The target was a FAS1-like dehydratase domain-containing protein from Pseudomonadota.

Target sequence: MIDKKFIGYEVPPTLWDVEKGRIRFFAEVIGSADPIYLDEASAKAAGYRNVVAPPTFIFGAESDSGVLMKLLDTLRIDLREVLHGEQRFDYHAPVCAGDTLRFQTRVADIYDKKDGALEFVVNDTKVTNQLGEHVADLHSVIVVRHA

Starting antibody Fv, with its heavy chain (HC) and light chain (LC) each numbered sequentially: VH: EVQLVESGGGLVQPGGSLRLSCAASGFTGNIGFMNWVRQAPGKGLEWVGEIILLGMDSTTHYAESVKGRFTISRDDSKNSLYLQMNSLKTEDTAVYYCARQSLLSPKNFGPEEYAMPWGQGTTVTVSS VL: DIVMTQTPLSLSVTPGQPASISCKSSQSLVDKSGVNELNWVLQKPGQSPQRLIYEASNRDSGVPDRFSGSGSGTDFTLKISRVEAEDVGVYYCMQTDTPLTFGQGTKLEIK

The structures and binding effects described here were all computed, and would need confirming by experiment.

The first mutant carried HC Lys107His in CDR-H3 and was predicted to bind about as well as the starting design. The lysine had formed a salt bridge with target Asp109, whereas the shorter, mostly uncharged histidine could not be placed reliably. That bridge perhaps contributed little, and the start remained the running best.

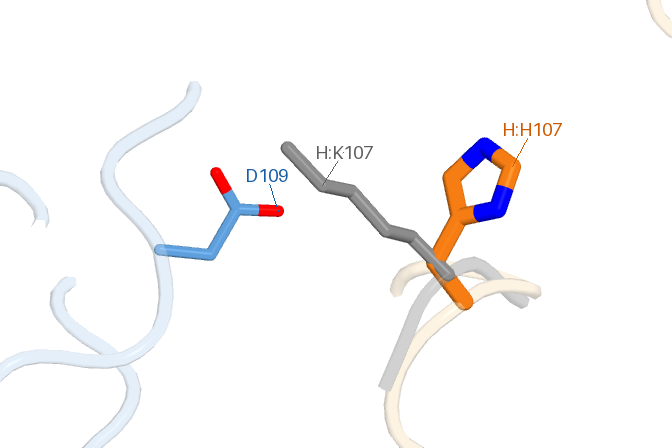
HC Lys107His is shown with target Asp109, with the old side chain in gray, the new one in orange and the target in blue. The close-ups each come from a single predicted structure, whose polar contacts are dashed; some don't hold up in repeat predictions, and the text doesn't count them.

Relative to the running best, LC Asp31Thr in CDR-L1 was computed to bind better. Both side chains only grazed target Asp112, and the HC Lys107 bridge to target Asp109 disappeared, so the contacts offered no direct explanation. Removing a negative charge near the target's aspartate may have eased repulsion. The replacement was carried forward.

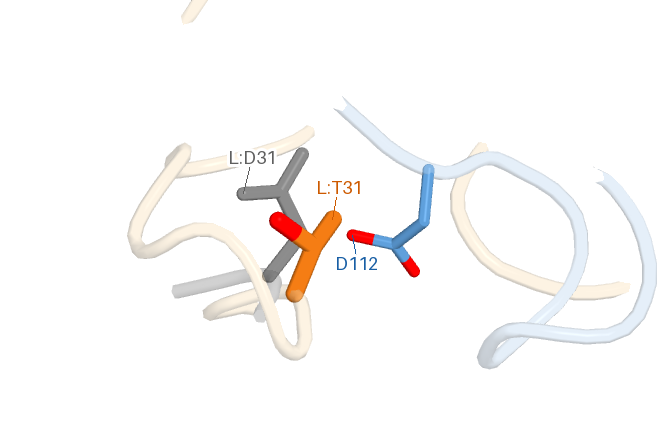
LC Asp31Thr is shown beside target Asp112.

When HC Tyr114Met was put into CDR-H3, predicted affinity held about level. The tyrosine had just brushed target Lys113, and the methionine made no lasting contact. Elsewhere, HC Lys107 regained its bridge and LC Asp97 hydrogen-bonded to the backbone of target Asp115, while HC Phe109 came away from target Val141. These shifts may have offset one another, and the tyrosine stayed.

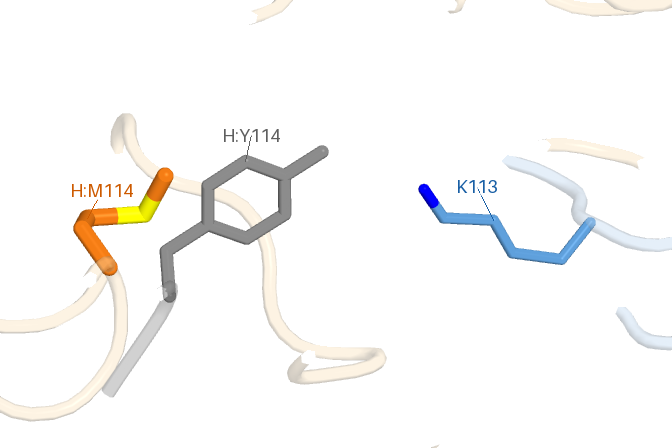
HC Tyr114Met is shown with target Lys113.

Carrying HC Tyr114Phe instead, the antibody was expected to bind much like the running best. Phenylalanine preserved the ring without the hydroxyl and had no persistent contact with the target. Neither feature of the tyrosine seemed to matter much in this background, and the mutant was set aside.

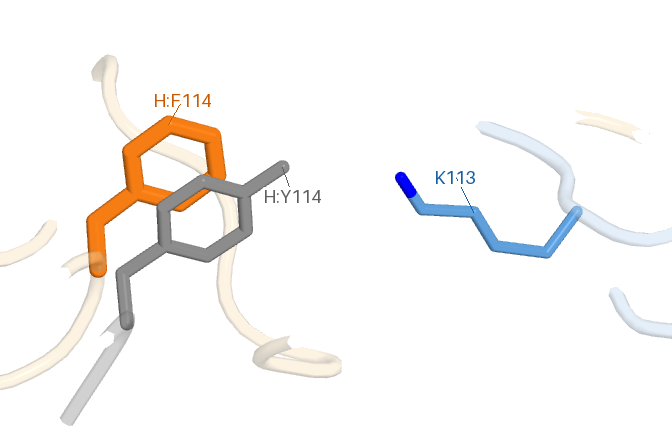
HC Tyr114Phe is shown with target Lys113.

HC Asn108Tyr, also in CDR-H3, was modelled as roughly affinity-neutral. The asparagine had hydrogen-bonded to target Asp109 and rested against Val122. The tyrosine bonded instead to the backbone of target Ala108 and lay across Ala108, Asp109 and Val122, while LC Asp97 picked up contacts with target Lys114 and Asp115. The new interactions apparently did no more than compensate for the old, so the asparagine was retained.

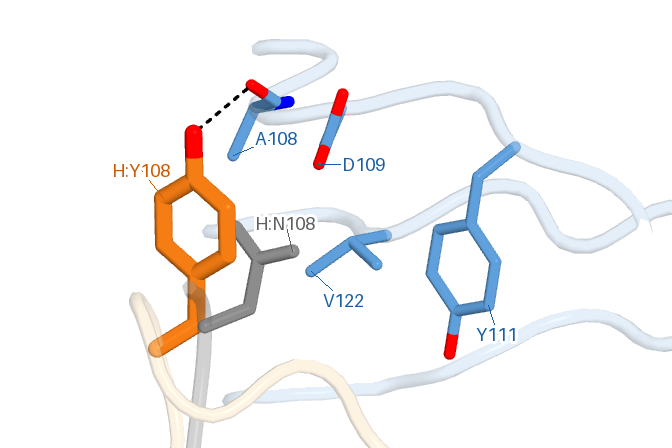
HC Asn108Tyr is shown among target Ala108, Asp109, Tyr111 and Val122.

With LC Glu37Arg in place in CDR-L1, the antibody was predicted to bind worse. The glutamate had made a salt bridge with target Lys113, and the arginine had no well-defined position. Reversing the charge presumably exchanged attraction for repulsion beside that lysine. The replacement was dropped.

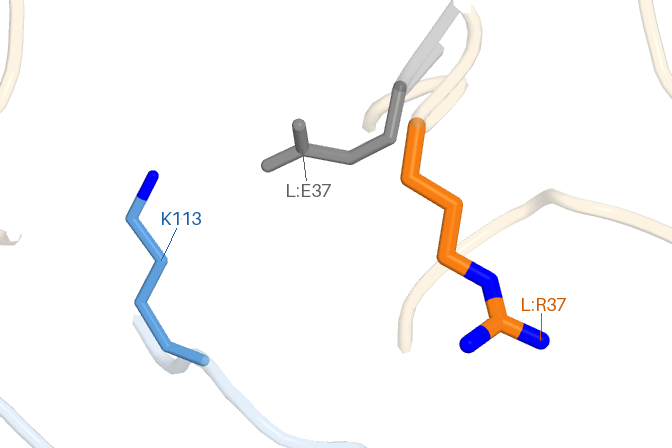
LC Glu37Arg is shown with target Lys113.

Compared with the running best, HC Ile52Glu in CDR-H2 was computed to bind better. The isoleucine had leaned on target Lys114, whereas the glutamate formed a salt bridge with target Arg145. Packing also appeared between HC Ile31 and target Val143, HC Leu54 and target Leu118, and HC Leu103 and target Lys113. An acid probably suited these basic surroundings better than a hydrocarbon did, and the replacement joined LC Asp31Thr in the running best.

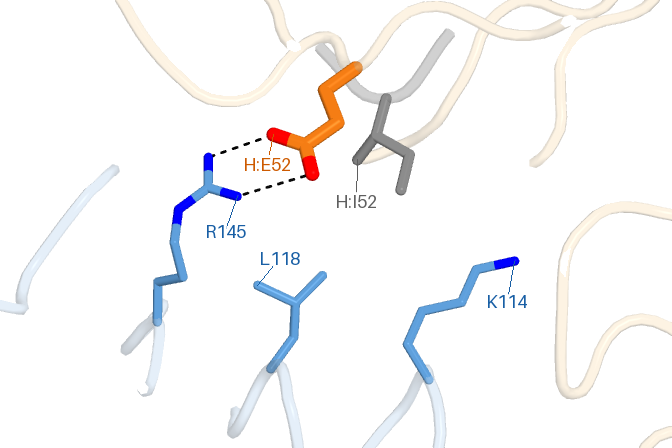
HC Ile52Glu is shown with target Lys114, Leu118 and Arg145.

When HC Gly29Ser went into CDR-H1, predicted affinity rose. Glycine had scarcely reached target Glu86, but serine hydrogen-bonded to it, a natural pairing for a hydroxyl and a carboxylate. Further off, HC Gln101 and HC Tyr114 gained hydrogen bonds to target Lys114 and Lys113 respectively, and HC Glu113 settled against target Arg88. HC Leu54 lost target Leu118, and LC Lys32 lost its bridge to target Asp115 and its contact with Gly116. The serine's bond was the simplest explanation, though the wider adjustment may have contributed. This mutant became the running best.

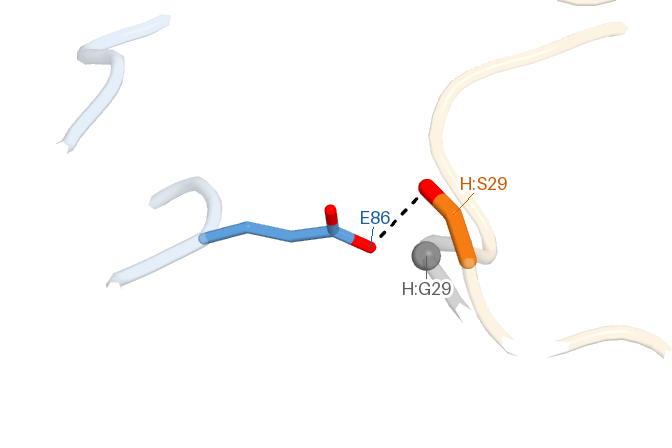
HC Gly29Ser is shown beside target Glu86.

Carrying LC Thr98Tyr in CDR-L3, the antibody was expected to bind about as well as the running best. The threonine had only skimmed target Lys114 and Asp115, while the tyrosine lay against Asp115 and hydrogen-bonded to it. LC Lys32 recovered its bridge and LC Asp97 engaged target Lys114, but HC Asp57 lost a bridge to target Arg145 and HC Gln101 lost its hydrogen bond. Light-chain gains seemed to be balanced by heavy-chain losses, and the threonine stayed.

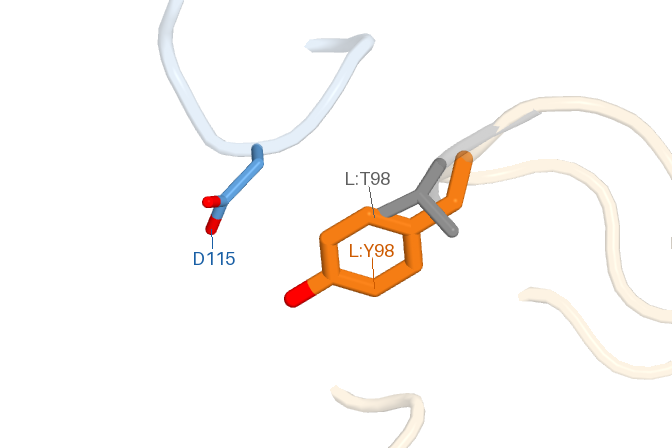
LC Thr98Tyr is shown with target Asp115.

HC Asn108Tyr was then tried on the updated running best, and was modelled as strongly affinity-reducing. The tyrosine made the same contacts as before, but the asparagine it displaced now also packed against target Asp109 and had a backbone hydrogen bond to target His139. HC Ile31 gained target Val141, while HC Phe109, Glu113 and Tyr114 lost their contacts with target Val122, Arg88 and Lys113 respectively. With CDR-H3 more fully engaged, the bulky ring plausibly had more to disturb, so its earlier neutrality did not transfer. It was not kept.

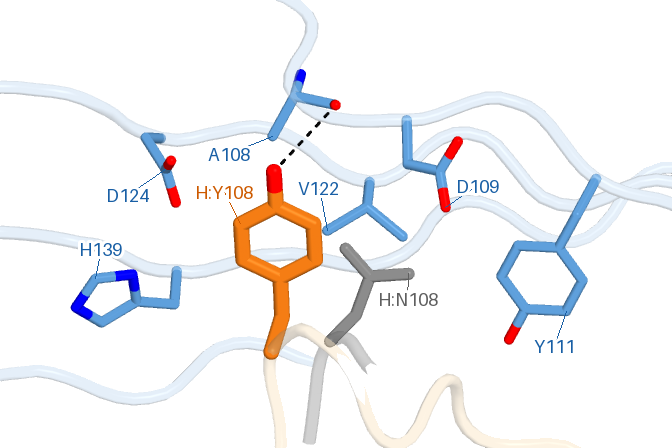
HC Asn108Tyr is shown with target Ala108, Asp109, Tyr111, Val122, Asp124 and His139.

With HC Ser105Lys in CDR-H3, the antibody was predicted to bind far worse. Both residues sat against target Tyr111, but the backbone hydrogen bond to that tyrosine vanished with the serine. HC Asn108 also stopped packing against target Asp109, although LC Lys32 regained target Gly116. The long, charged side chain may have pushed the loop out of its hydrogen-bonding position, and the serine was retained.

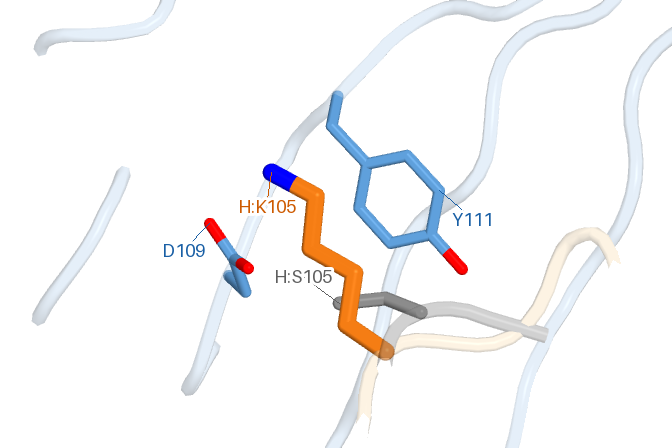
HC Ser105Lys is shown with target Asp109 and Tyr111.

Relative to the running best, HC Thr28Lys in CDR-H1 was computed to bind about the same. The threonine had made only glancing contact with target Glu86, and the lysine found no stable partner despite its complementary charge. The HC Asp57 bridge to target Arg145 was lost without evident cost. The position appeared peripheral, and the running best was unchanged.

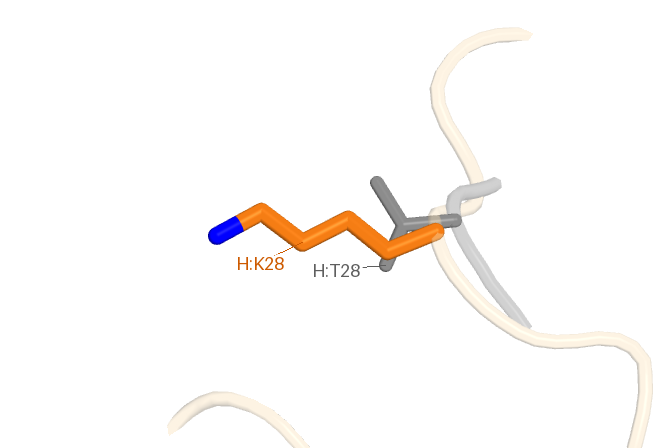
HC Thr28Lys is shown with no target residue near enough to be drawn.

When HC Leu103Trp was put into CDR-H3, predicted affinity fell sharply. Tryptophan preserved the leucine's backbone hydrogen bond to target Tyr111 and its packing against Lys113 and Phe120, and also reached target Leu118. LC Lys32 gained contacts with target Asp115 and Gly116, but HC Ile31 left target Phe120 and Val143, and HC Gln101 lost its bond to target Lys114. The indole was perhaps too large to fit without strain, and the mutant was discarded.

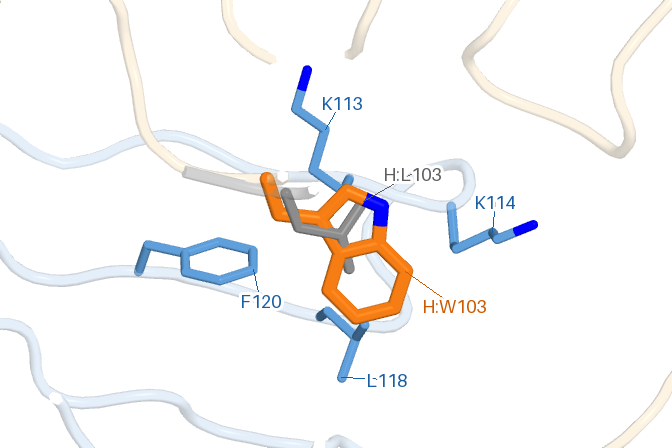
HC Leu103Trp is shown among target Lys113, Lys114, Leu118 and Phe120.

Carrying HC Leu103Ile, the antibody was expected to bind much as the running best did. Isoleucine reproduced the leucine's contacts. HC Glu52 gained a bridge to target Lys114, and HC Leu54 and Asp57 met target Leu118 and Leu83 respectively, while HC Ile31 left target Glu86, Phe120 and Val143. Because HC Ile31 lost packing here too, that loss alone was unlikely to explain the tryptophan result, which pointed more toward side-chain size. The leucine stayed.

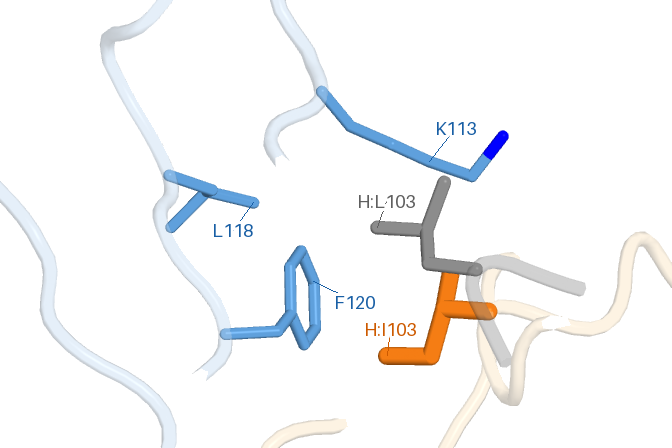
HC Leu103Ile is shown with target Lys113, Leu118 and Phe120.

The best design overall combined LC Asp31Thr, HC Ile52Glu and HC Gly29Ser. It was predicted to bind far better than the start, with moderate confidence in the modelled interface.

Its sequence was: VH: EVQLVESGGGLVQPGGSLRLSCAASGFTSNIGFMNWVRQAPGKGLEWVGEIELLGMDSTTHYAESVKGRFTISRDDSKNSLYLQMNSLKTEDTAVYYCARQSLLSPKNFGPEEYAMPWGQGTTVTVSS VL: DIVMTQTPLSLSVTPGQPASISCKSSQSLVTKSGVNELNWVLQKPGQSPQRLIYEASNRDSGVPDRFSGSGSGTDFTLKISRVEAEDVGVYYCMQTDTPLTFGQGTKLEIK

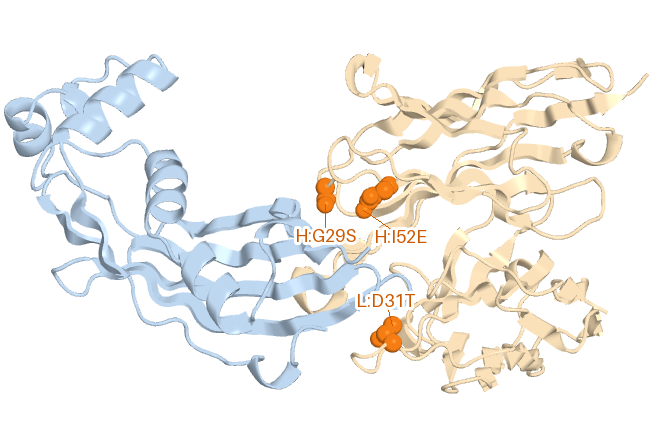
The whole final complex is shown with the target in pale blue, the antibody in pale orange and the side chains that differ from the start as orange spheres.

Taken together, the predictions favored a closely fitted CDR-H3 along the target strand running from Asp109 to Lys113. That meant a medium aliphatic residue, leucine or isoleucine, at HC 103 against target Lys113 and Phe120, a small serine at HC 105 by target Tyr111, and a compact, polar asparagine at HC 108 by target Asp109 and His139. HC Ile31, Phe33, Leu54 and Phe109 supplied further hydrophobic packing in the model, though none was varied.

Around that core, the predictions favored acids facing the target's bases: LC Glu37 at target Lys113 and HC Glu52 at target Arg145, alongside the untested HC Glu50 at target Lys114. Near the target's acids they favored small, neutral hydroxyl side chains, with HC Ser29 at target Glu86 and LC Thr31 by target Asp112. HC 28, 107 and 114 and LC 98 tolerated the replacements tried, in the backgrounds tested, without predicted benefit. The things to avoid were a positive charge at LC 37, a negative one at LC 31, and oversized side chains at HC 103, 105 and, in the final background, 108, even where the larger residue reached more of the target.